User: The target is a PPC domain-containing protein from Halobacteriovorax.

Target sequence: MKYVKEGNLVFVVIDKGEDLFSSLYKVQSELGFLGAQVSGIGALKDIEIGFFHCDEKNYDRTTIESEKELLALNGNFTFNEGKPFYHLHTVLGNEDYTTSGGHLFSATVAVTCEVYLQVHNIRIERKPNTEIGLNLCELC

Starting nanobody, numbered sequentially: QLQLVESGGGLVQAGGSMRLSCAASGSISKSYMGWHRQAPGKQRELVAAIHGDYTYYDDSVKGRFTISRDNTKNTVYLQMNSLKVEDTAVYYCARSTPGSLLPQYWGQGTQVTVSS

The predicted pose of the binder on its target:
Amino acid sequence: MKYVKEGNLVFVVIDKGEDLFSSLYKVQSELGFLGAQVSGIGALKDIEIGFFHCDEKNYDRTTIESEKELLALNGNFTFNEGKPFYHLHTVLGNEDYTTSGGHLFSATVAVTCEVYLQVHNIRIERKPNTEIGLNLCELC
Amino acid sequence: QLQLVESGGGLVQAGGSMRLSCAASGSISKSYMGWHRQAPGKQRELVAAIHGDYTYYDDSVKGRFTISRDNTKNTVYLQMNSLKVEDTAVYYCARSTPGSLLPQYWGQGTQVTVSS
């Protein structure tokens, strides 16, 4: 994994076989930014995605072992109960040109992954919300 | 049901060393594991974290503390060296999935007291 930075724009290239989340956490740890917008494209495998069910306060989760086109990676960096945290959603391209997607939990880079981070220094905390059952952003 | 049990805390003299353990009731290989601490009258703060090959350390503990894990024992460790009185706190183990917005799982905590 390598990246370049100009101002508040960071461009990250993640190599085949590398873990998506670990690579992005390394970028944040090295650069020390407190927040970011995330967008990217590439190819992923061993992908875990989910759908949150409000009435059950839990995710339905599924694993996709095969390679998929990463048509959209979208999300942000915040702090979740004090920890660095990437909240990411994805759209995946299937071999038959249909799409699937959801909340992203984990993925391995299958070919390459190209990610822009638009960074800032606003610290946003996520805290437990018992009504919804998720850790939600708290803006003051 | 996920459970986290911390052990290894106690009393130690300044300049000493201590190793904390956090035993999980299930696999931690895909987990984002963290050690947090709460000193008297202060907010809980992240001390160290581990996920895959990624590690994080707070500036106050860099070079003194080391986080590690044993996936076969589902256990995370915090090796604390060159302990200072300021390191006195309750130390908590926390577990999450890296992408998950679900509330983190917390252990009950273990007291570390560093005497001068």

All structures and binding outcomes here are computed, not measured.

The first step is Ser96Trp in CDR3, where serine only grazes the target's Lys83. Does it make the nanobody less effective at binding?

Advisor: Yes, it is predicted to be less effective, so the starting design remains the template, the best so far on which each mutation is made. The variant has no reliable placement on the target. Tryptophan may be too bulky for the base of this loop.

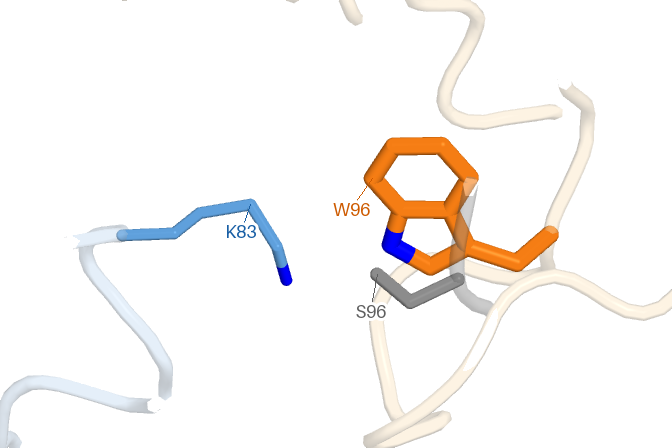
Ser96Trp, with the old side chain in gray, the new one in orange and the target's Lys83 in blue. The close-ups each come from a single predicted structure, whose polar contacts are dashed; the text follows the consensus of the predictions, so the two can differ.

User: Ser100 in CDR3 rests against the target's Phe105. Is Ser100Pro an upgrade over the template?

Advisor: No, it is a large predicted downgrade. No convincing complex emerges, perhaps because proline restricts the backbone and removes both the amide hydrogen and serine's hydroxyl.

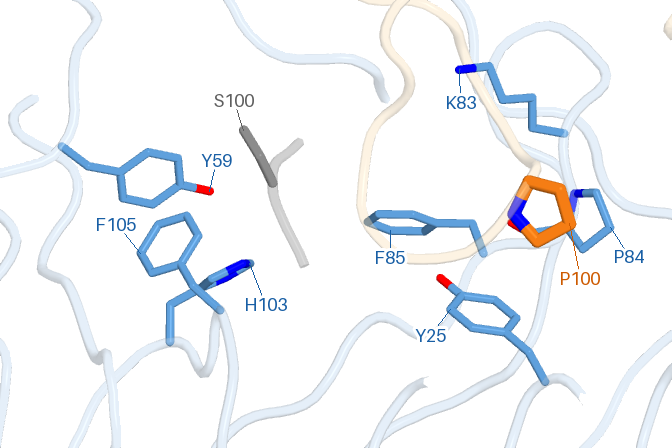
Ser100Pro laid onto the template's pose, near target residues including Phe85, His103 and Phe105.

User: The backbone of Gly99 in CDR3 hydrogen-bonds to the target's His103. Is binding enhanced by Gly99Ser?

Advisor: No, predicted binding is greatly diminished, and the nanobody's position becomes uncertain. The loop may need a bend or a close approach that only glycine allows.

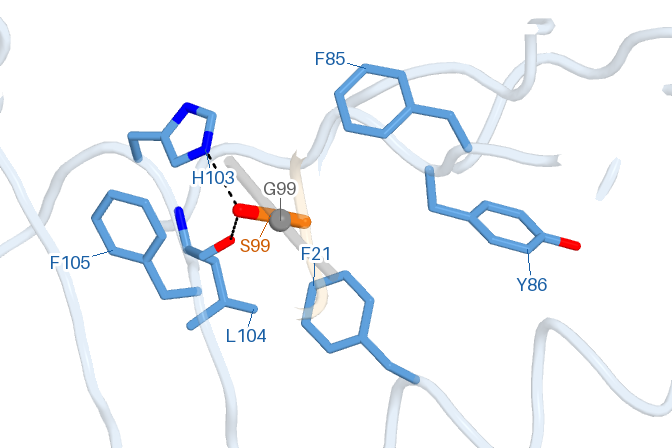
Gly99Ser with the target's Phe21, His103 and Phe105.

User: Assess whether Ser100Phe, replacing the serine beside the target's Phe105, damages binding.

Advisor: It does; modelled binding suffers badly. Stacking the rings sounds attractive, but no dependable structure supports it, and there may be too little room.

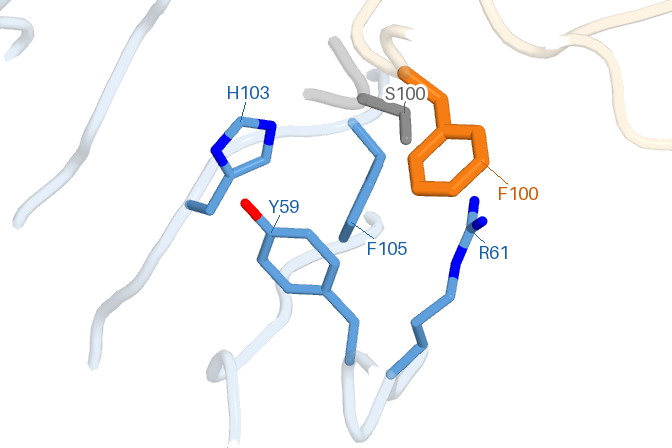
Ser100Phe with the target's Tyr59, Arg61, His103 and Phe105.

User: Would Ser100Ile, at that same contact with the target's Phe105, likely compromise the nanobody's hold?

Advisor: Yes, the predicted hold is weaker, and the new contacts cannot be assigned. A branched, nonpolar side chain is probably a poor substitute for a small polar one here.

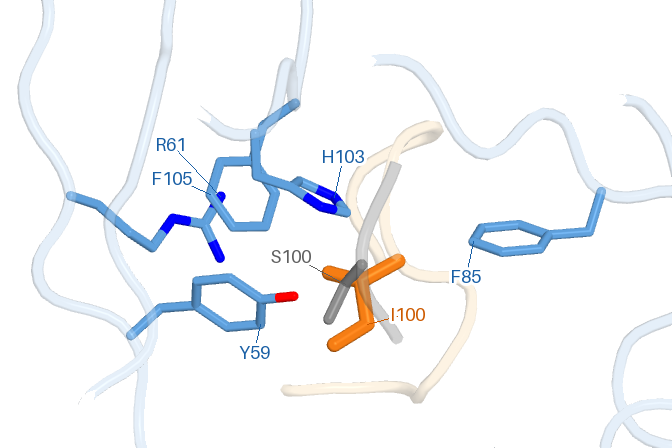
Ser100Ile among the target's Tyr59, Arg61, Phe85 and Phe105.

User: Gln104 in CDR3 lies against the target's Lys83, and its backbone hydrogen-bonds to the target's Glu81. Does Gln104Tyr leave binding unchanged?

Advisor: Yes, predicted binding is about the same, so the template keeps glutamine. Tyrosine retains those contacts, packs against the target's Asn80 and Glu81, and hydrogen-bonds to the Asn80 backbone. However, the nanobody's Pro98 loses its backbone hydrogen bond to the target's Tyr25, which may offset the gain.

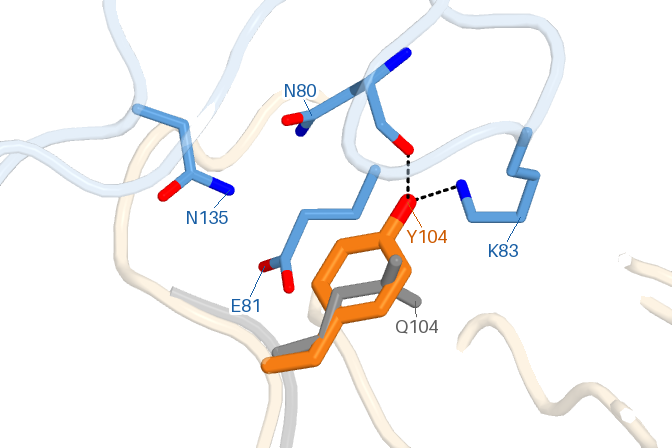
Gln104Tyr with the target's Asn80, Glu81, Lys83 and Asn135.

User: Tyr54 in CDR2 sits against Ser22, Tyr25 and Lys26 on a target helix. Does Tyr54Met render the nanobody less effective?

Advisor: Yes, far less effective in the prediction, with no settled binding arrangement. Flexible methionine probably cannot replace the flat face that tyrosine presents to the helix.

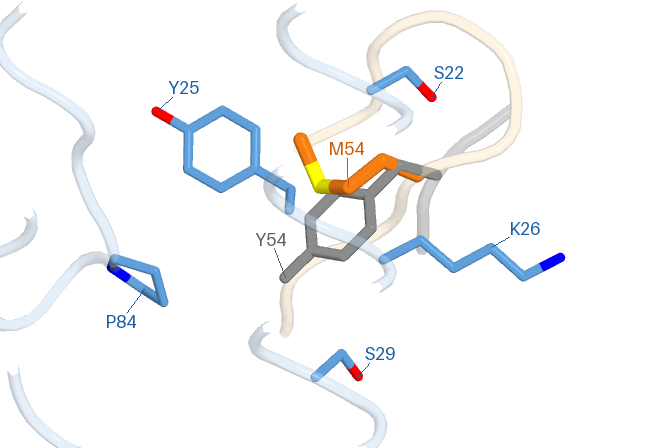
Tyr54Met beside the target's Ser22, Tyr25 and Lys26.

User: Is Ser100Tyr, changing the serine that meets the target's Phe105, an upgrade over the template?

Advisor: No, it is a steep computed downgrade, leaving the complex poorly defined. Tyrosine keeps a hydroxyl but carries it much farther out, which suggests that serine's compactness matters.

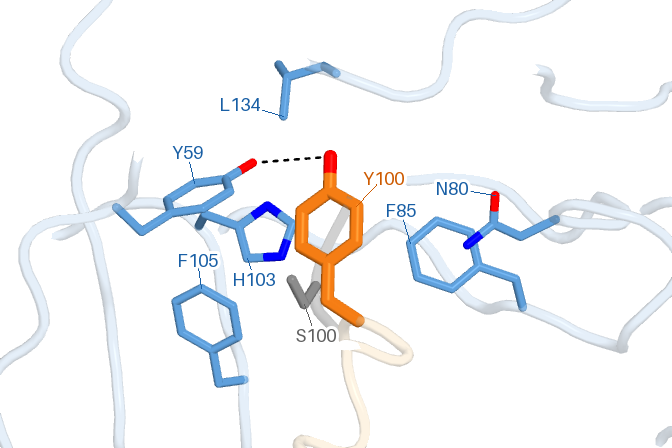
Ser100Tyr with the target's Tyr59, Phe85, His103 and Phe105.

User: Is binding enhanced by Gly99Gln, at the glycine whose backbone bonds to the target's His103?

Advisor: No, it is predicted to be diminished, and no trustworthy contacts emerge. Since the smaller serine also fares poorly, the likely problem is having a side chain here at all.

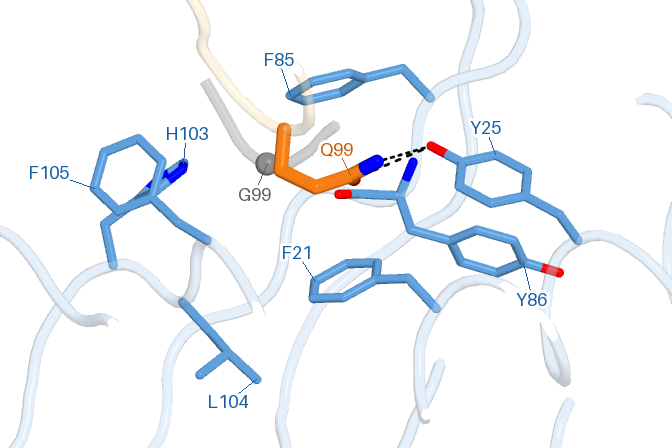
Gly99Gln with the target's Phe21, Tyr25, His103 and Phe105.

User: Assess whether Tyr54Leu damages binding, given tyrosine's contacts with the target's Ser22, Tyr25 and Lys26.

Advisor: It does; predicted binding suffers severely, and the nanobody cannot be placed with confidence. Together with the methionine result, this suggests that hydrophobicity is not enough, and that the ring, its hydroxyl or both are needed.

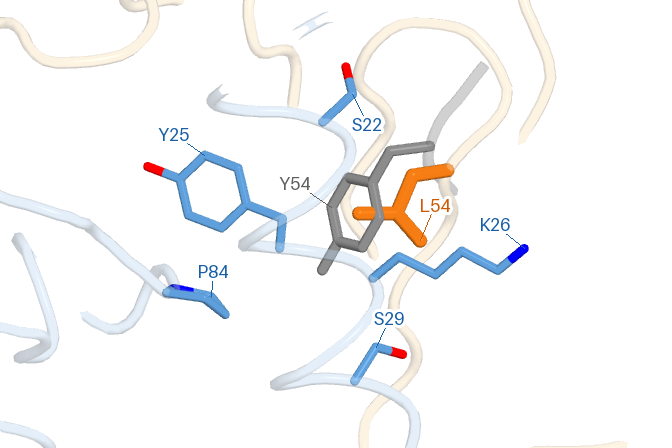
Tyr54Leu beside the target's Ser22, Tyr25, Lys26 and Ser29.

User: Leu101 in CDR3 touches the target's Phe85, His87, His103, Arg126 and Leu134, and forms a backbone-to-backbone hydrogen bond with its Asn135. Would Leu101Trp likely compromise the hold?

Advisor: Yes, the hold is expected to weaken sharply. No clear binding mode remains to explain why, though tryptophan's fused rings may be the wrong shape for this site.

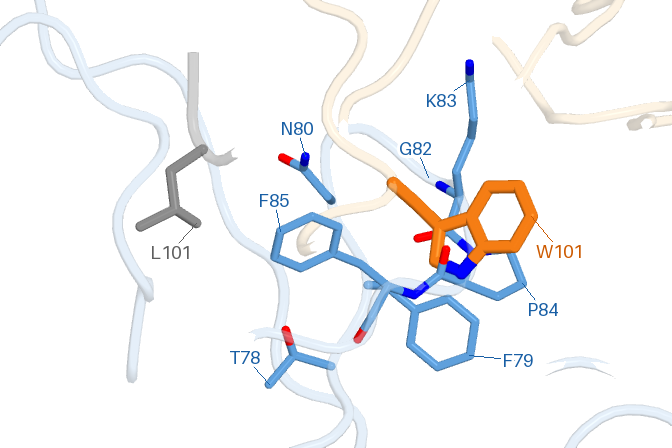
Leu101Trp laid onto the template's pose, near target residues including Asn80, Lys83 and Phe85.

User: His51 in CDR2 contacts the target's Ser22. Does His51Tyr leave binding unchanged?

Advisor: No, predicted binding goes up, and this variant becomes the template. Tyrosine still meets the target's Ser22, adds packing against its Asp19 and Phe21, and hydrogen-bonds to Asp19. The longer side chain probably helps by bringing a hydrogen-bond donor within reach of the carboxylate while covering more of the helix.

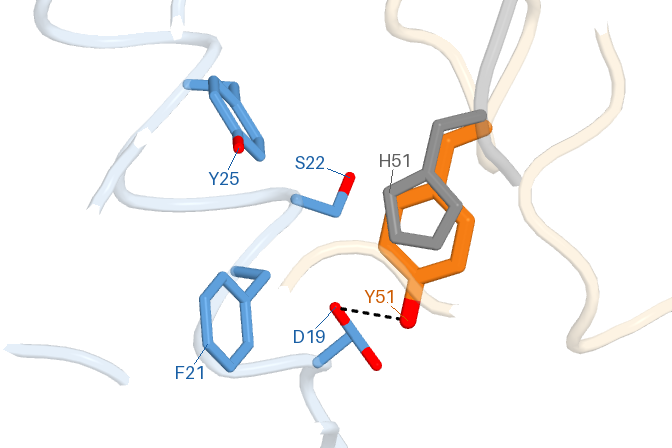
His51Tyr with the target's Asp19, Phe21, Ser22 and Tyr25.

User: In this template, Pro98 in CDR3 nestles against the target's Phe21 and Ser106, with a backbone hydrogen bond to the target's Tyr25. Does Pro98Leu make the nanobody less effective?

Advisor: Yes, it is predicted to be much less effective, so proline stays. The variant's interface is unresolved. Leucine is also nonpolar, so the loss may reflect proline's compact ring and the way it shapes the loop.

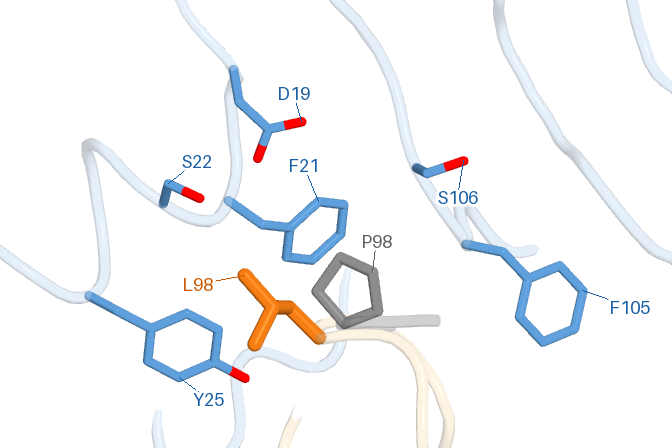
Pro98Leu with the target's Phe21, Tyr25, Phe105 and Ser106.

User: The nanobody's Leu101 now lies against the target's Asn80, Phe85 and Leu134, and its backbone hydrogen-bonds to Asn80. Is Leu101Asp an upgrade?

Advisor: Yes, it is a predicted upgrade and joins His51Tyr in the template. Aspartate keeps the backbone bond to the target's Asn80 and the contact with Phe85. It also engages the target's Asn135 through packing, a bond from its own backbone, and a side-chain hydrogen bond to the Asn135 backbone. This polar anchoring may outweigh the lost hydrophobic contact.

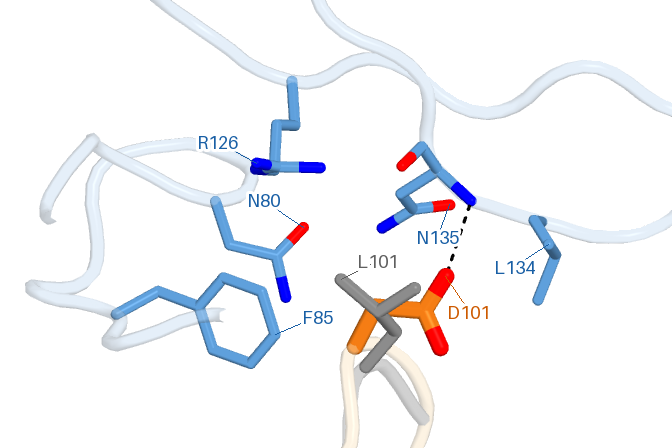
Leu101Asp with the target's Asn80, Phe85, Leu134 and Asn135.

User: Gly52 in CDR2 makes no consistent contact with the target. Is binding enhanced by Gly52Ile?

Advisor: Yes, modelled binding is greatly enhanced, and the mutation is carried into the template. Isoleucine leans on the target's Asp19, the partner of the nanobody's Tyr51. That contact alone hardly explains so large a gain; replacing flexible glycine may also steady CDR2.

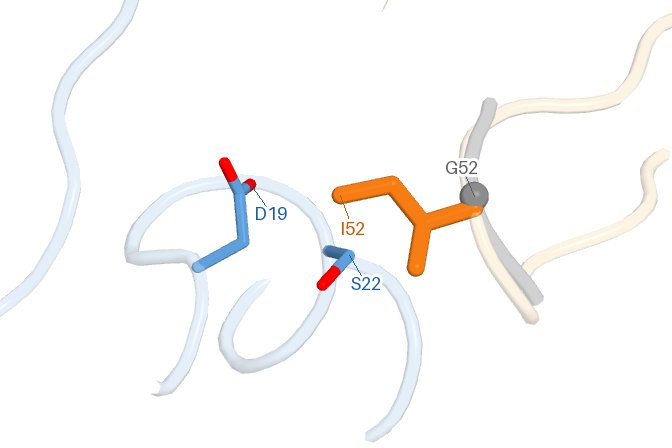
Gly52Ile beside the target's Asp19 and Ser22.

User: The nanobody's Asp101 touches the target's Phe85 and Asn135, bonding to the Asn135 backbone and, through its own backbone, to the target's Asn80. Assess whether Asp101Tyr damages binding.

Advisor: It doesn't; predicted binding is roughly stable, and the template keeps aspartate. Tyrosine preserves the Asn80 bond, spreads across the target's Tyr59, Phe85, His103, Leu134 and Asn135, and hydrogen-bonds to its His87 instead of Asn135. Elsewhere, the nanobody's Tyr54 gains contact with the target's Ser22, but its Tyr32 leaves the target's Lys83 and its Tyr56 loses a bond to the target's Gly82 backbone. These changes plausibly cancel, and a negative charge at position 101 appears unnecessary.

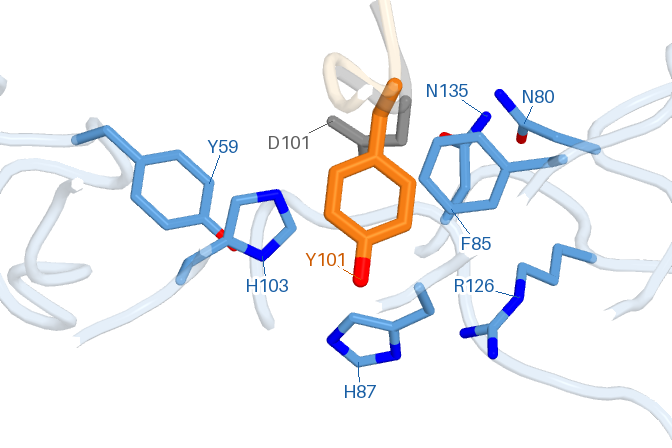
Asp101Tyr with the target's Tyr59, Asn80, Phe85, His87 and Asn135.

User: Which design is best overall?

Advisor: The one carrying His51Tyr+Gly52Ile+Leu101Asp, which is predicted to bind far better than the start and has a confidently modelled interface.

Final sequence: QLQLVESGGGLVQAGGSMRLSCAASGSISKSYMGWHRQAPGKQRELVAAIYIDYTYYDDSVKGRFTISRDNTKNTVYLQMNSLKVEDTAVYYCARSTPGSDLPQYWGQGTQVTVSS

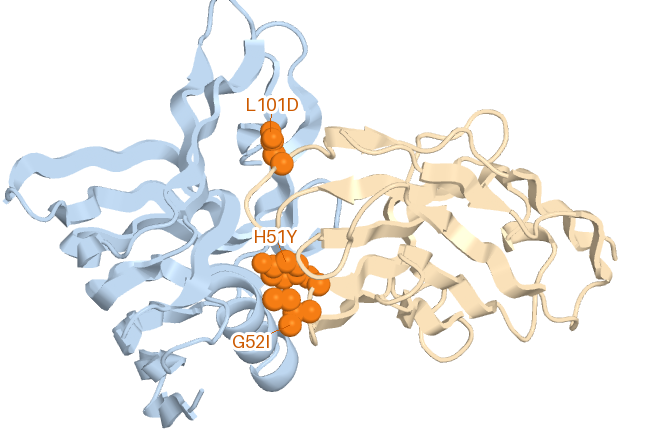
The whole final complex, with the target in pale blue, the nanobody in pale orange and the side chains of His51Tyr+Gly52Ile+Leu101Asp as orange spheres.

User: What does this target want from a binder?

Advisor: The predictions favor an interface carried by CDR2 and CDR3. In CDR2, they favor an aromatic hydrogen-bond donor, Tyr51, and a branched hydrophobic residue, Ile52, both meeting the target's Asp19, with Tyr54 against the target's Tyr25. Nearby, the nanobody's Asp53 forms a salt bridge with the target's Lys26 and its Tyr56 bonds to the target's Gly82 backbone, though no step tests either.

In CDR3, they favor a compact Pro98, Gly99 and Ser100 stretch. Proline fits against the target's Phe21, glycine's backbone bonds to the target's His103 and Phe105, and serine touches Phe105 while bonding to the target's Arg61. Position 101 is more tolerant: aspartate and tyrosine fare similarly, each making a side-chain hydrogen bond while keeping the backbone tied to the target's Asn80. Position 104 accepts glutamine or tyrosine in the starting design.

The predictions argue against tryptophan at 96 or 101, leucine at 98, a side chain at 99, bulk or proline at 100, and aliphatic replacements for Tyr54. They favor preserving the tight center of CDR3 and building contact around the target's Asp19, without giving up contacts elsewhere.